# Mutating a nanobody against a bacterial PIN domain-containing protein

The target is a bacterial PIN domain-containing protein: MTYLLDTHALLWALTDPSRLGPHAHEVLVNRSSSIVVSAVTAWEIATKHRLGKLPQADALLGAYGRHLDRLGAERLPVSEEHALLAGRLDWAHRDPFDRMLAAQAILESLTLVTADEAFTSLPGITLLW

The starting nanobody, numbered sequentially along its chain, is: EVQLVESGGGVVQPGGSLRLSCAASGFTFSTYPDYWYRQAAGIERELIAAIMSDGDTYYVDSVKGRFTISRDNSENTMYLQMNSLRAEDTGLYYCARIWAIPEGGIHYLELIWGQGTLVTVSS

A model of the two together, with the target as the first chain:
Amino acid sequence: MTYLLDTHALLWALTDPSRLGPHAHEVLVNRSSSIVVSAVTAWEIATKHRLGKLPQADALLGAYGRHLDRLGAERLPVSEEHALLAGRLDWAHRDPFDRMLAAQAILESLTLVTADEAFTSLPGITLLW
Amino acid sequence: EVQLVESGGGVVQPGGSLRLSCAASGFTFSTYPDYWYRQAAGIERELIAAIMSDGDTYYVDSVKGRFTISRDNSENTMYLQMNSLRAEDTGLYYCARIWAIPEGGIHYLELIWGQGTLVTVSS
């Protein structure tokens, strides 16, 4: 199975794993899991850290690529198709980071690892926590 | 040296009960969840129950209402109470726990496993 981490799932996996759900923990420790992290997550973390909203991300940002490598994460760049669907989703949720993650999960057939209830209203997406 | 040892498995008739124990040594209970998995023949291990650091519990639908996970911190032991056992509950039962290795403000998660205890529900 191939899993896309939402931004807080990645942040908590590396900075406060006690906040992960039990299925998210199992996915992260299972050597057979394929973990994917979007380029959008890097943008979201860097943005929120600059704004003072994620001080706990300081160590992660200091060596972002190394930490993702050690997690075994595959990086997913943003394509035109991802961006177009993110903009077009028939979904009242306005957060552009979340809309992009949803679009990528749908188009790439990924299970989104998230605790955010907003995604439950979106058809065509598989969620896990 | 960190170890988990399961015990309490055995042969039981359908509808019976067993209590499994998972004794931990080389560490104390952590701030992270602990788990019970099971493995039926020819199938990968599946998560069946979890207990979070705050005491909240999770169960897969097939065992919900029949199995109860608990911890006794004074004995450094986790338990799985299994009631109303069915033939499909037959398998090898493992406890597992998260070990988070801190490294400069970052944690790396690993699972530590026991060797398993066999439960056989004979019809």
């Amino acid at each position: 199975m191939t899993y896309l981490l939402d931004t807080h799932a990645l942040l908590w996996a590396l900075t406060d794993p006690s906040r992960l759900g039990p299925h998210a923990h199992e996915v992260l420790v299972n050597r057979s899991s394929s973990i994917v992290v979007s380029a959008v997550t890097a943008w979201e973390i860097a943005t929120k850290h600059r704004l003072g909203k994620l001080p706990q991300a300081d160590a992660l940002l200091g060596a972002y690529g190394r930490h993702l490598d050690r997690l075994g994460a595959e990086r997913l760049p943003v394509s035109e198709e991802h961006a177009l669907l993110a903009g077009r989703l028939d979904w009242a949720h306005r957060d552009p980071f979340d809309r992009m993650l949803a679009a990528q999960a749908i188009l790439e057939s990924l299970t989104l690892v998230t605790a955010d209830e907003a995604f439950t209203s979106l058809p065509g997406i598989t969620l896990l926590w | 040296e960190v170890q988990l040892v399961e015990s309490g498995g055995g042969v039981v008739q359908p509808g019976g009960s067993l209590r499994l124990s998972c004794a931990a040594s080389g560490f104390t209970f952590s701030t992270y969840p602990d788990y019970w998995y099971r493995q039926a023949a020819g199938i990968e291990r599946e998560l069946i129950a979890a207990i979070m650091s705050d005491g909240d519990t999770y169960y897969v639908d097939s065992v919900k209402g029949r199995f109860t996970i608990s911890r006794d911190n004074s004995e450094n032991t986790m338990y799985l109470q299994m009631n109303s056992l069915r033939a499909e509950d037959t398998g090898l039962y493992y406890c597992a726990r998260i070990w988070a290795i801190p490294e400069g403000g970052i944690h790396y998660l690993e699972l530590i496993w026991g060797q398993g205890t066999l439960v056989t529900v004979s019809s």

All structures and changes in binding described here are computed predictions, not measurements.

1. Once L109N+L111S is introduced, the predicted interaction weakens relative to the starting nanobody, our first reference. Both mutations swap a CDR3 leucine for a smaller, polar residue. Losing hydrophobic surface may be the cost, but neither nanobody is placed on the target reliably enough to tell.

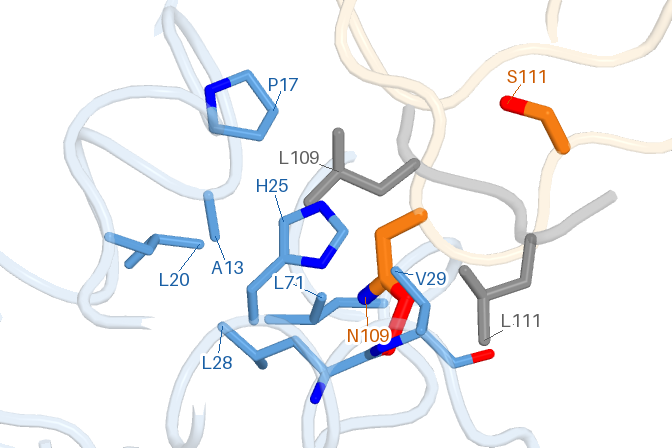
L109N+L111S near target P17, H25, L28 and V29, with old side chains gray, new ones orange and target residues blue. Throughout, dashed lines are the polar contacts of just the one model drawn; the text counts only contacts that most of the models share.

2. The variant bearing Y35I+H107L is predicted to stick to the target worse than the reference. Aliphatic side chains replace rings capable of hydrogen bonding in CDR1 and CDR3. With no dependable arrangement of either complex, we cannot trace the loss to a contact.

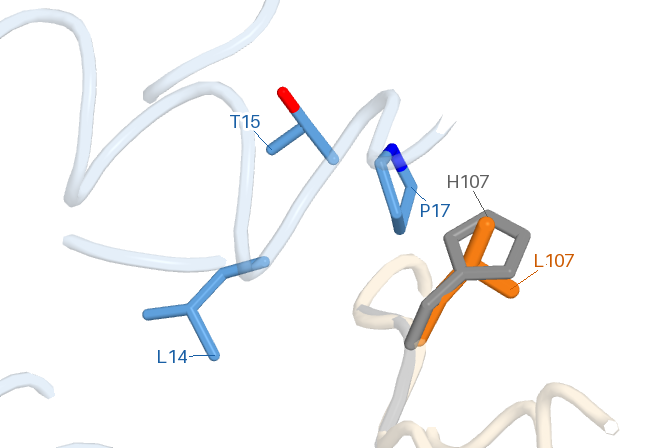
H107L with target L14, T15 and P17.

3. Following Y58M+Y108V, the target is expected to be bound less well than by the reference. CDR2 and CDR3 each give up a tyrosine, with its broad face and hydroxyl. The binding mode remains undefined, and either mutation could be responsible.

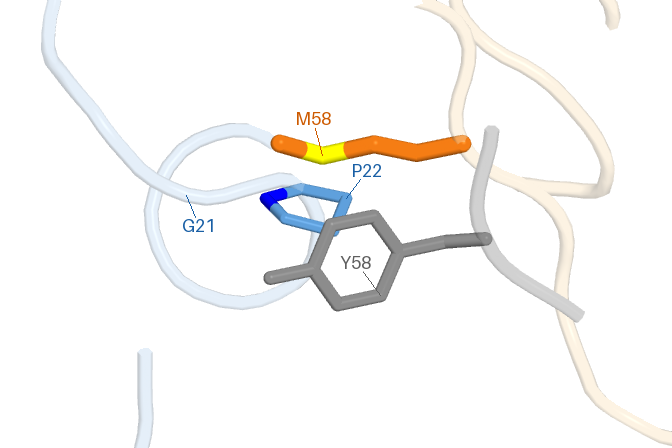
Y58M with target G21 and P22.

4. With Y32L+Y108F in place, the modelled interaction weakens. Position 32 in CDR1 loses its aromatic ring, while 108 in CDR3 loses only a hydroxyl. Again there is no trustworthy geometry to explain the result.

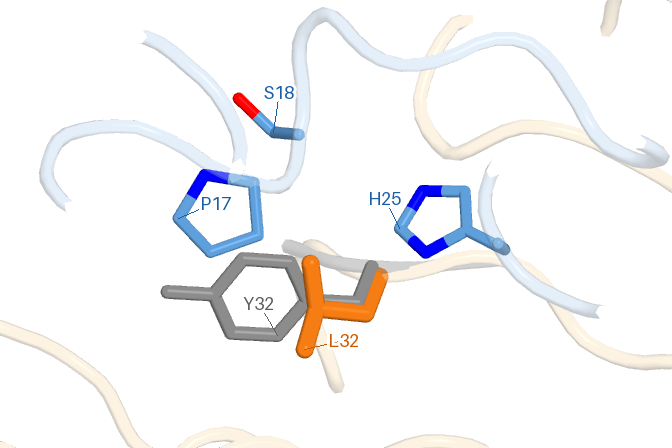
Y32L with target P17, S18 and H25.

5. The variant carrying Y35N+L111R is predicted to hold the target better than the reference, and it settles into a defined position. R111 in CDR3 forms a salt bridge with target E26 and lies against target V29. Arginine suits this patch, offering a charged tip to the carboxylate and an aliphatic stem to the valine. N35 in CDR1 makes no consistent contact here, though we cannot separate the two mutations' contributions. This variant becomes the reference.

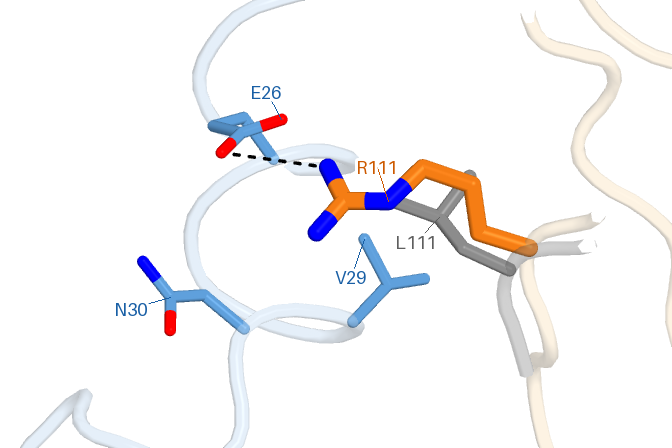
L111R with target E26, V29 and N30.

6. After H107S+E110G, the target is predicted to be bound worse than by the reference. H107 in CDR3 ordinarily makes a main-chain hydrogen bond with the backbone of target L14, bonds to the backbone of target T15, and rests on target P17. E110 only grazes target V29. The variant loses its defined placement, perhaps because serine covers less surface or glycine loosens the loop.

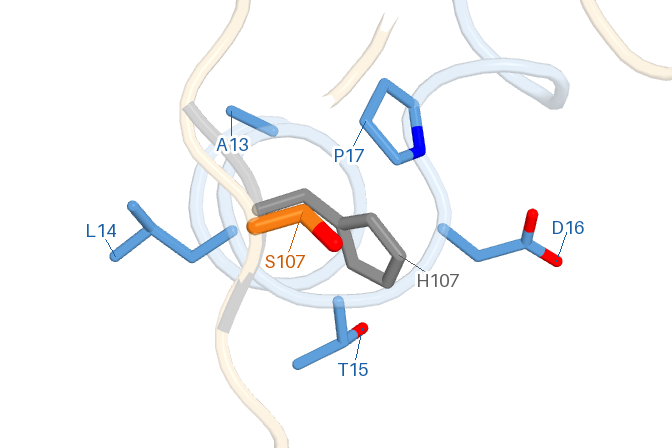
H107S with target A13 through P17.

7. Once T31S+R111K is introduced, the computed interaction weakens. T31 in CDR1 scarcely reaches target S18, whereas R111 supplies the salt bridge to target E26, and the variant can no longer be positioned reliably. Lysine keeps the charge but lacks arginine's flat array of hydrogen-bond donors, which makes it the likelier cause, though T31S may contribute.

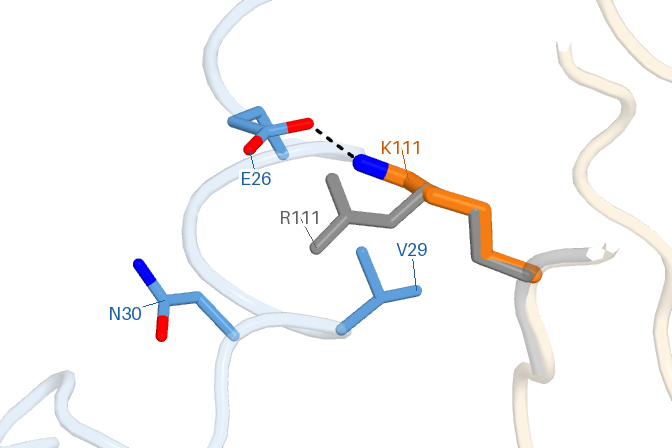
R111K with target E26, V29 and N30.

8. The nanobody bearing T31V+Y32R is predicted to stick far worse than the reference. Beside the marginal contact of T31, Y32 lays its ring against target P17 and S18. Aromatic faces pair well with proline, and a flexible, charged arginine is plausibly a poor substitute. The variant's placement is too uncertain to confirm this.

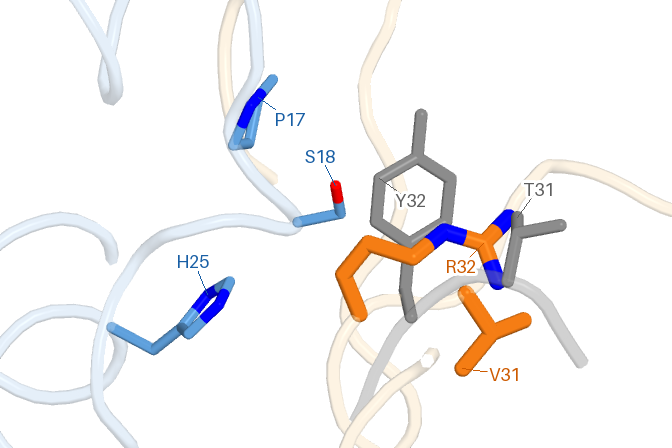
T31V+Y32R with target P17, S18 and H25.

9. Following A50V+E110K, the target is expected to be bound better than by the reference. A50 in CDR2 only brushes target P22, while valine's extra methyl groups pack against that nonpolar ring. Position 110 stays at the fringe of target V29 despite its reversed charge. Improved packing is the visible explanation, but a longer-range electrostatic effect is also possible. Both mutations pass into the new reference.

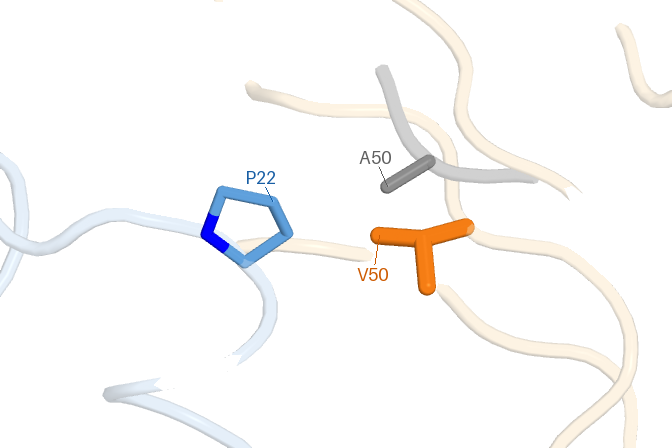
A50V with target P22.

10. Once P33A+W99Y is introduced, the predicted interaction strengthens greatly. The direct contacts do not explain it: P33 in CDR1 packs against target H25, which alanine hardly reaches, and neither residue at 99 in CDR3 keeps a steady contact. However, M52 in CDR2 now meets target H25, so the smaller side chains may let the loops seat differently. This variant becomes the reference.

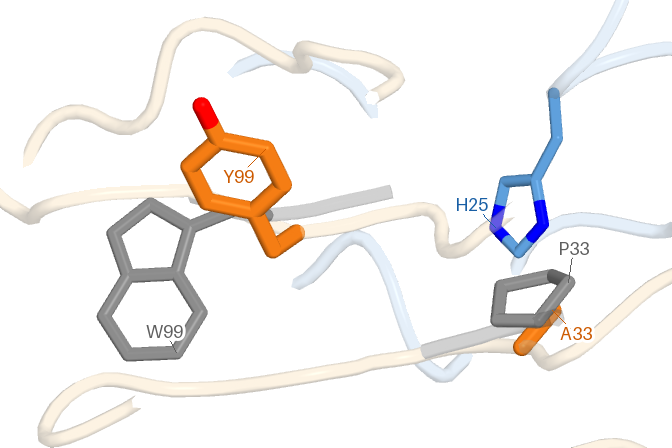
P33A+W99Y with target H25.

11. The variant bearing G104I+H107I is predicted to grip the target far worse than the reference. I107 keeps the backbone hydrogen bond to target L14 and the contact with target P17, but loses histidine's packing against target L14 and T15. Position 104 still only skims target A59. Elsewhere, Y32 gains hydrogen bonds to target H25 and the backbone of target P17 and S18, while L47, I98 and L109 stop packing against target E26, H25 and L28, respectively. Two β-branched residues in CDR3 may be shifting the whole fit.

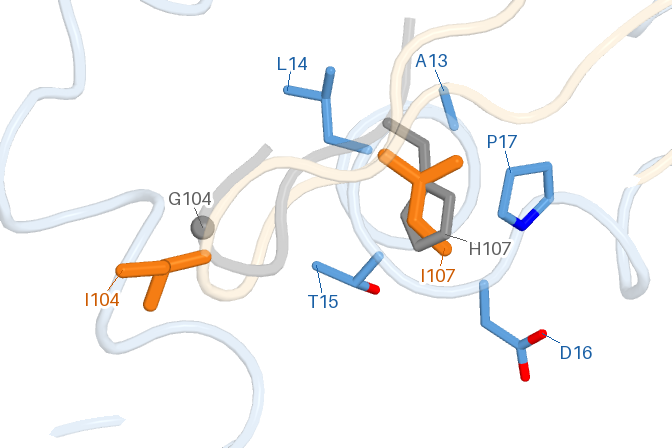
G104I+H107I with target A13 through P17.

12. Following V50A+H107V, the target is expected to be bound about as well as by the reference, which stays in place. V107 preserves the backbone bond and the packing against target L14, T15 and P17, suggesting that the imidazole is dispensable. A50 draws back from target P22, and L109 replaces M52 against target H25. The mutations may each matter little, or their effects may cancel.

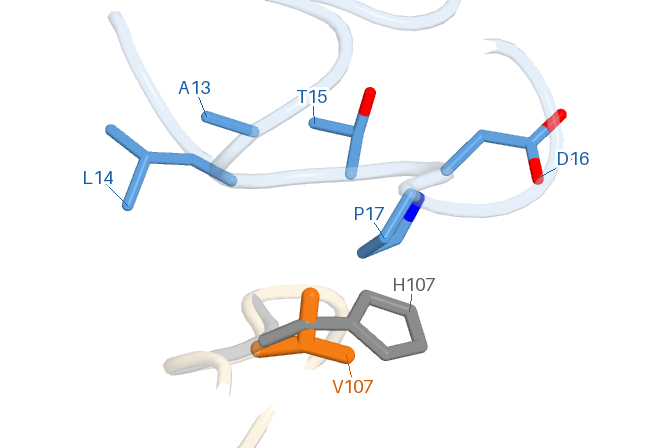
H107V with target A13 through P17.

13. With H107N+R111A introduced, the modelled interaction weakens. N107 keeps the main-chain bond and adds another hydrogen bond to the backbone of target L14, but packs only against target P17. A111 still meets target V29, yet cannot make arginine's salt bridge to target E26 or its hydrogen bond to target N30. These losses apparently outweigh both the added bond and new packing of Y108 against target H67.

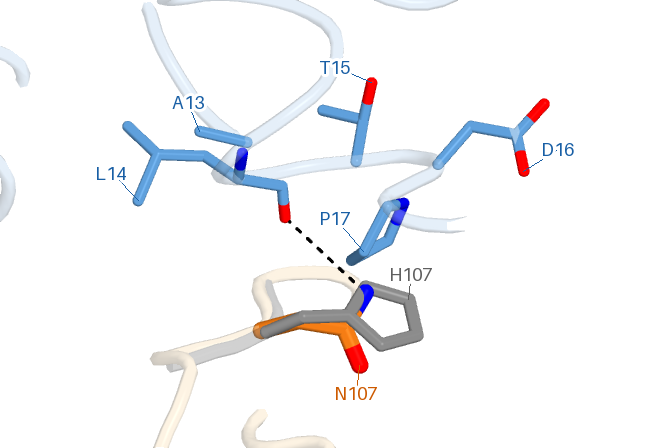
H107N with target A13 through P17.

14. The nanobody carrying Y58H+Y108H is predicted to stick much less well than the reference. H58 retains tyrosine's contact with target P22. The visible change is larger at 108, where tyrosine spans target L14 and R70 and hydrogen-bonds to target H67. The shorter, more polar histidine engages only target R70, by packing and a hydrogen bond. Framework L47 also slips off target E26. Lost reach at 108 is a reasonable explanation, though Y58H may share the blame.

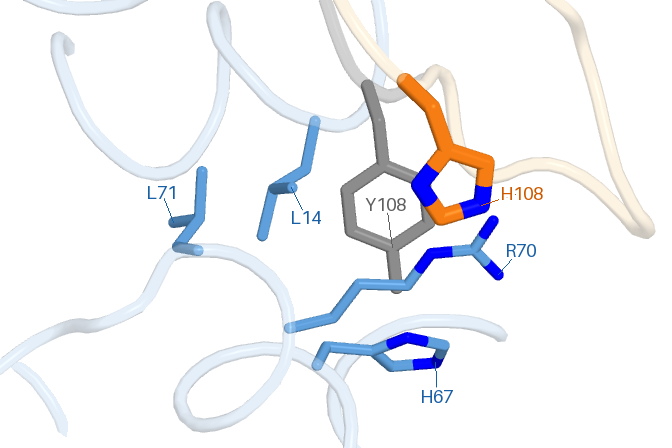
Y108H with target L14, H67, R70 and L71.

15. After N35H+L109I, the target is predicted to be bound worse than by the reference. I109 keeps leucine's contacts with target P17 and L28 and adds target H25 and V29. But N35, which in this reference hydrogen-bonds to target E26, becomes a histidine that hardly touches it, and framework Y37 and L47 lose their packing on the same glutamate. Extra hydrophobic contact seems not to repay the disturbance around target E26.

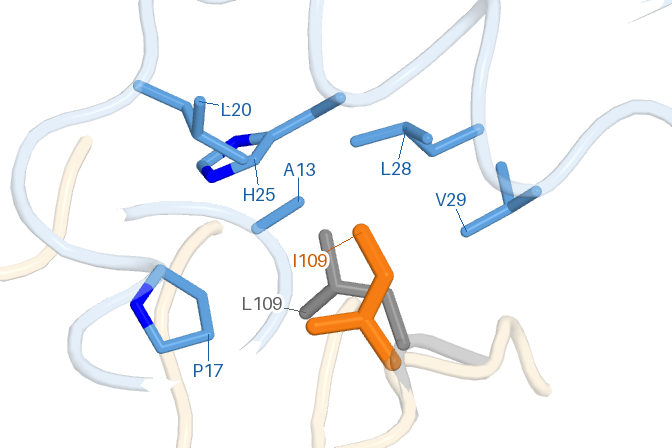
L109I with target P17, H25, L28 and V29.

16. Once G105L+K110W is introduced, the computed interaction weakens sharply. Both original CDR3 residues touch lightly, G105 at target L14 and T15, and K110 at target V29. With bulky replacements, no reliable binding mode emerges. There may be too little room, or the loop may depend on glycine's conformational freedom.

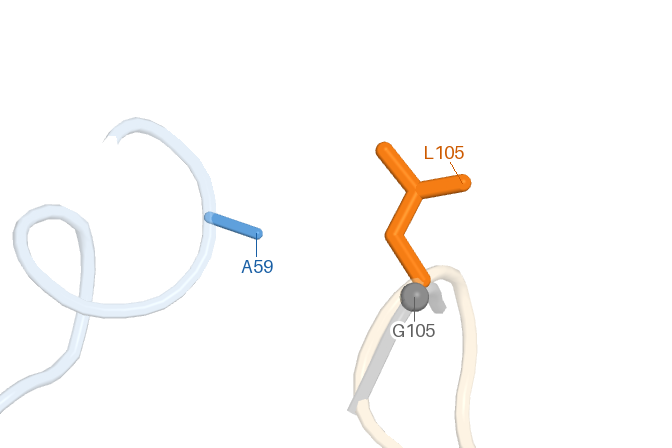
G105L with target A59.

17. The variant bearing G105A+R111K is predicted to hold the target far worse than the reference. A105 only brushes target L14, T15 and A59. K111 keeps the salt bridge to target E26 and the packing against target V29 but loses the hydrogen bond to target N30, and L47 parts from target E26. These modest changes do not fully explain so large a drop. Both replacements of G105 and every replacement of R111 accompany a loss, although none is tested alone.

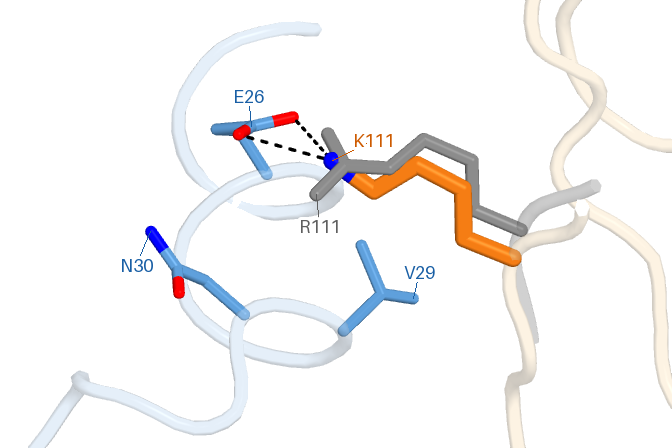
R111K with target E26, V29 and N30.

The best design is variant 10, which carries P33A+Y35N+A50V+W99Y+E110K+L111R. Its interface is modelled with confidence, and it is predicted to bind far better than the starting nanobody.

Its sequence is: EVQLVESGGGVVQPGGSLRLSCAASGFTFSTYADNWYRQAAGIERELIAVIMSDGDTYYVDSVKGRFTISRDNSENTMYLQMNSLRAEDTGLYYCARIYAIPEGGIHYLKRIWGQGTLVTVSS

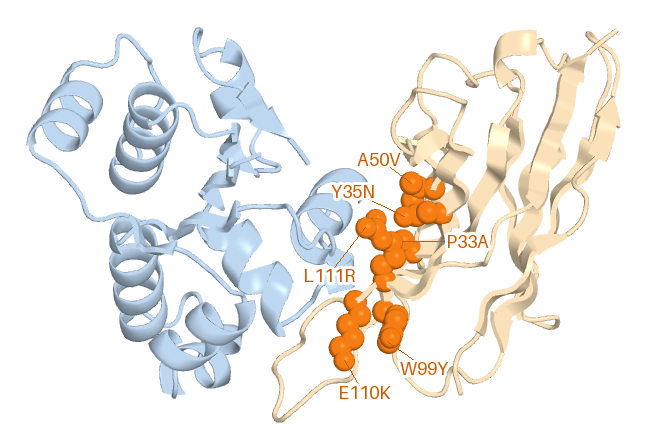
The whole final complex, with the target pale blue, the nanobody pale orange and side chains that differ from the start as orange spheres.

The predictions favor a binder that surrounds target E26 with partners: a salt bridge from R111, hydrogen bonds from N35 and Y37, and packing from Y37 and L47. Arginine appears to suit 111 because it also reaches target V29 and N30. Another salt bridge joins E103 to target R70.

Much of the remaining interface calls for nonpolar or aromatic side chains. In CDR3, I106 sits among target L14, A59, L60 and H67, Y108 spans target L14, H67 and R70, L109 covers target P17 and L28, and I98 meets target H25 and V29. Position 107 bonds through its backbone and seems best served by a side chain that packs against target L14, T15 and P17, as histidine and valine do. From the other loops, Y32 covers target P17 and S18, V50 and Y58 meet target P22, and M52 rests on target H25.

Since the mutations come in pairs, advice on single positions is inference. With that caveat, the predictions favor keeping A33 with Y99, and glycine at 104 and 105. They argue against replacing the tyrosines at 32 and 108, or trading the network around target E26 for more contact elsewhere.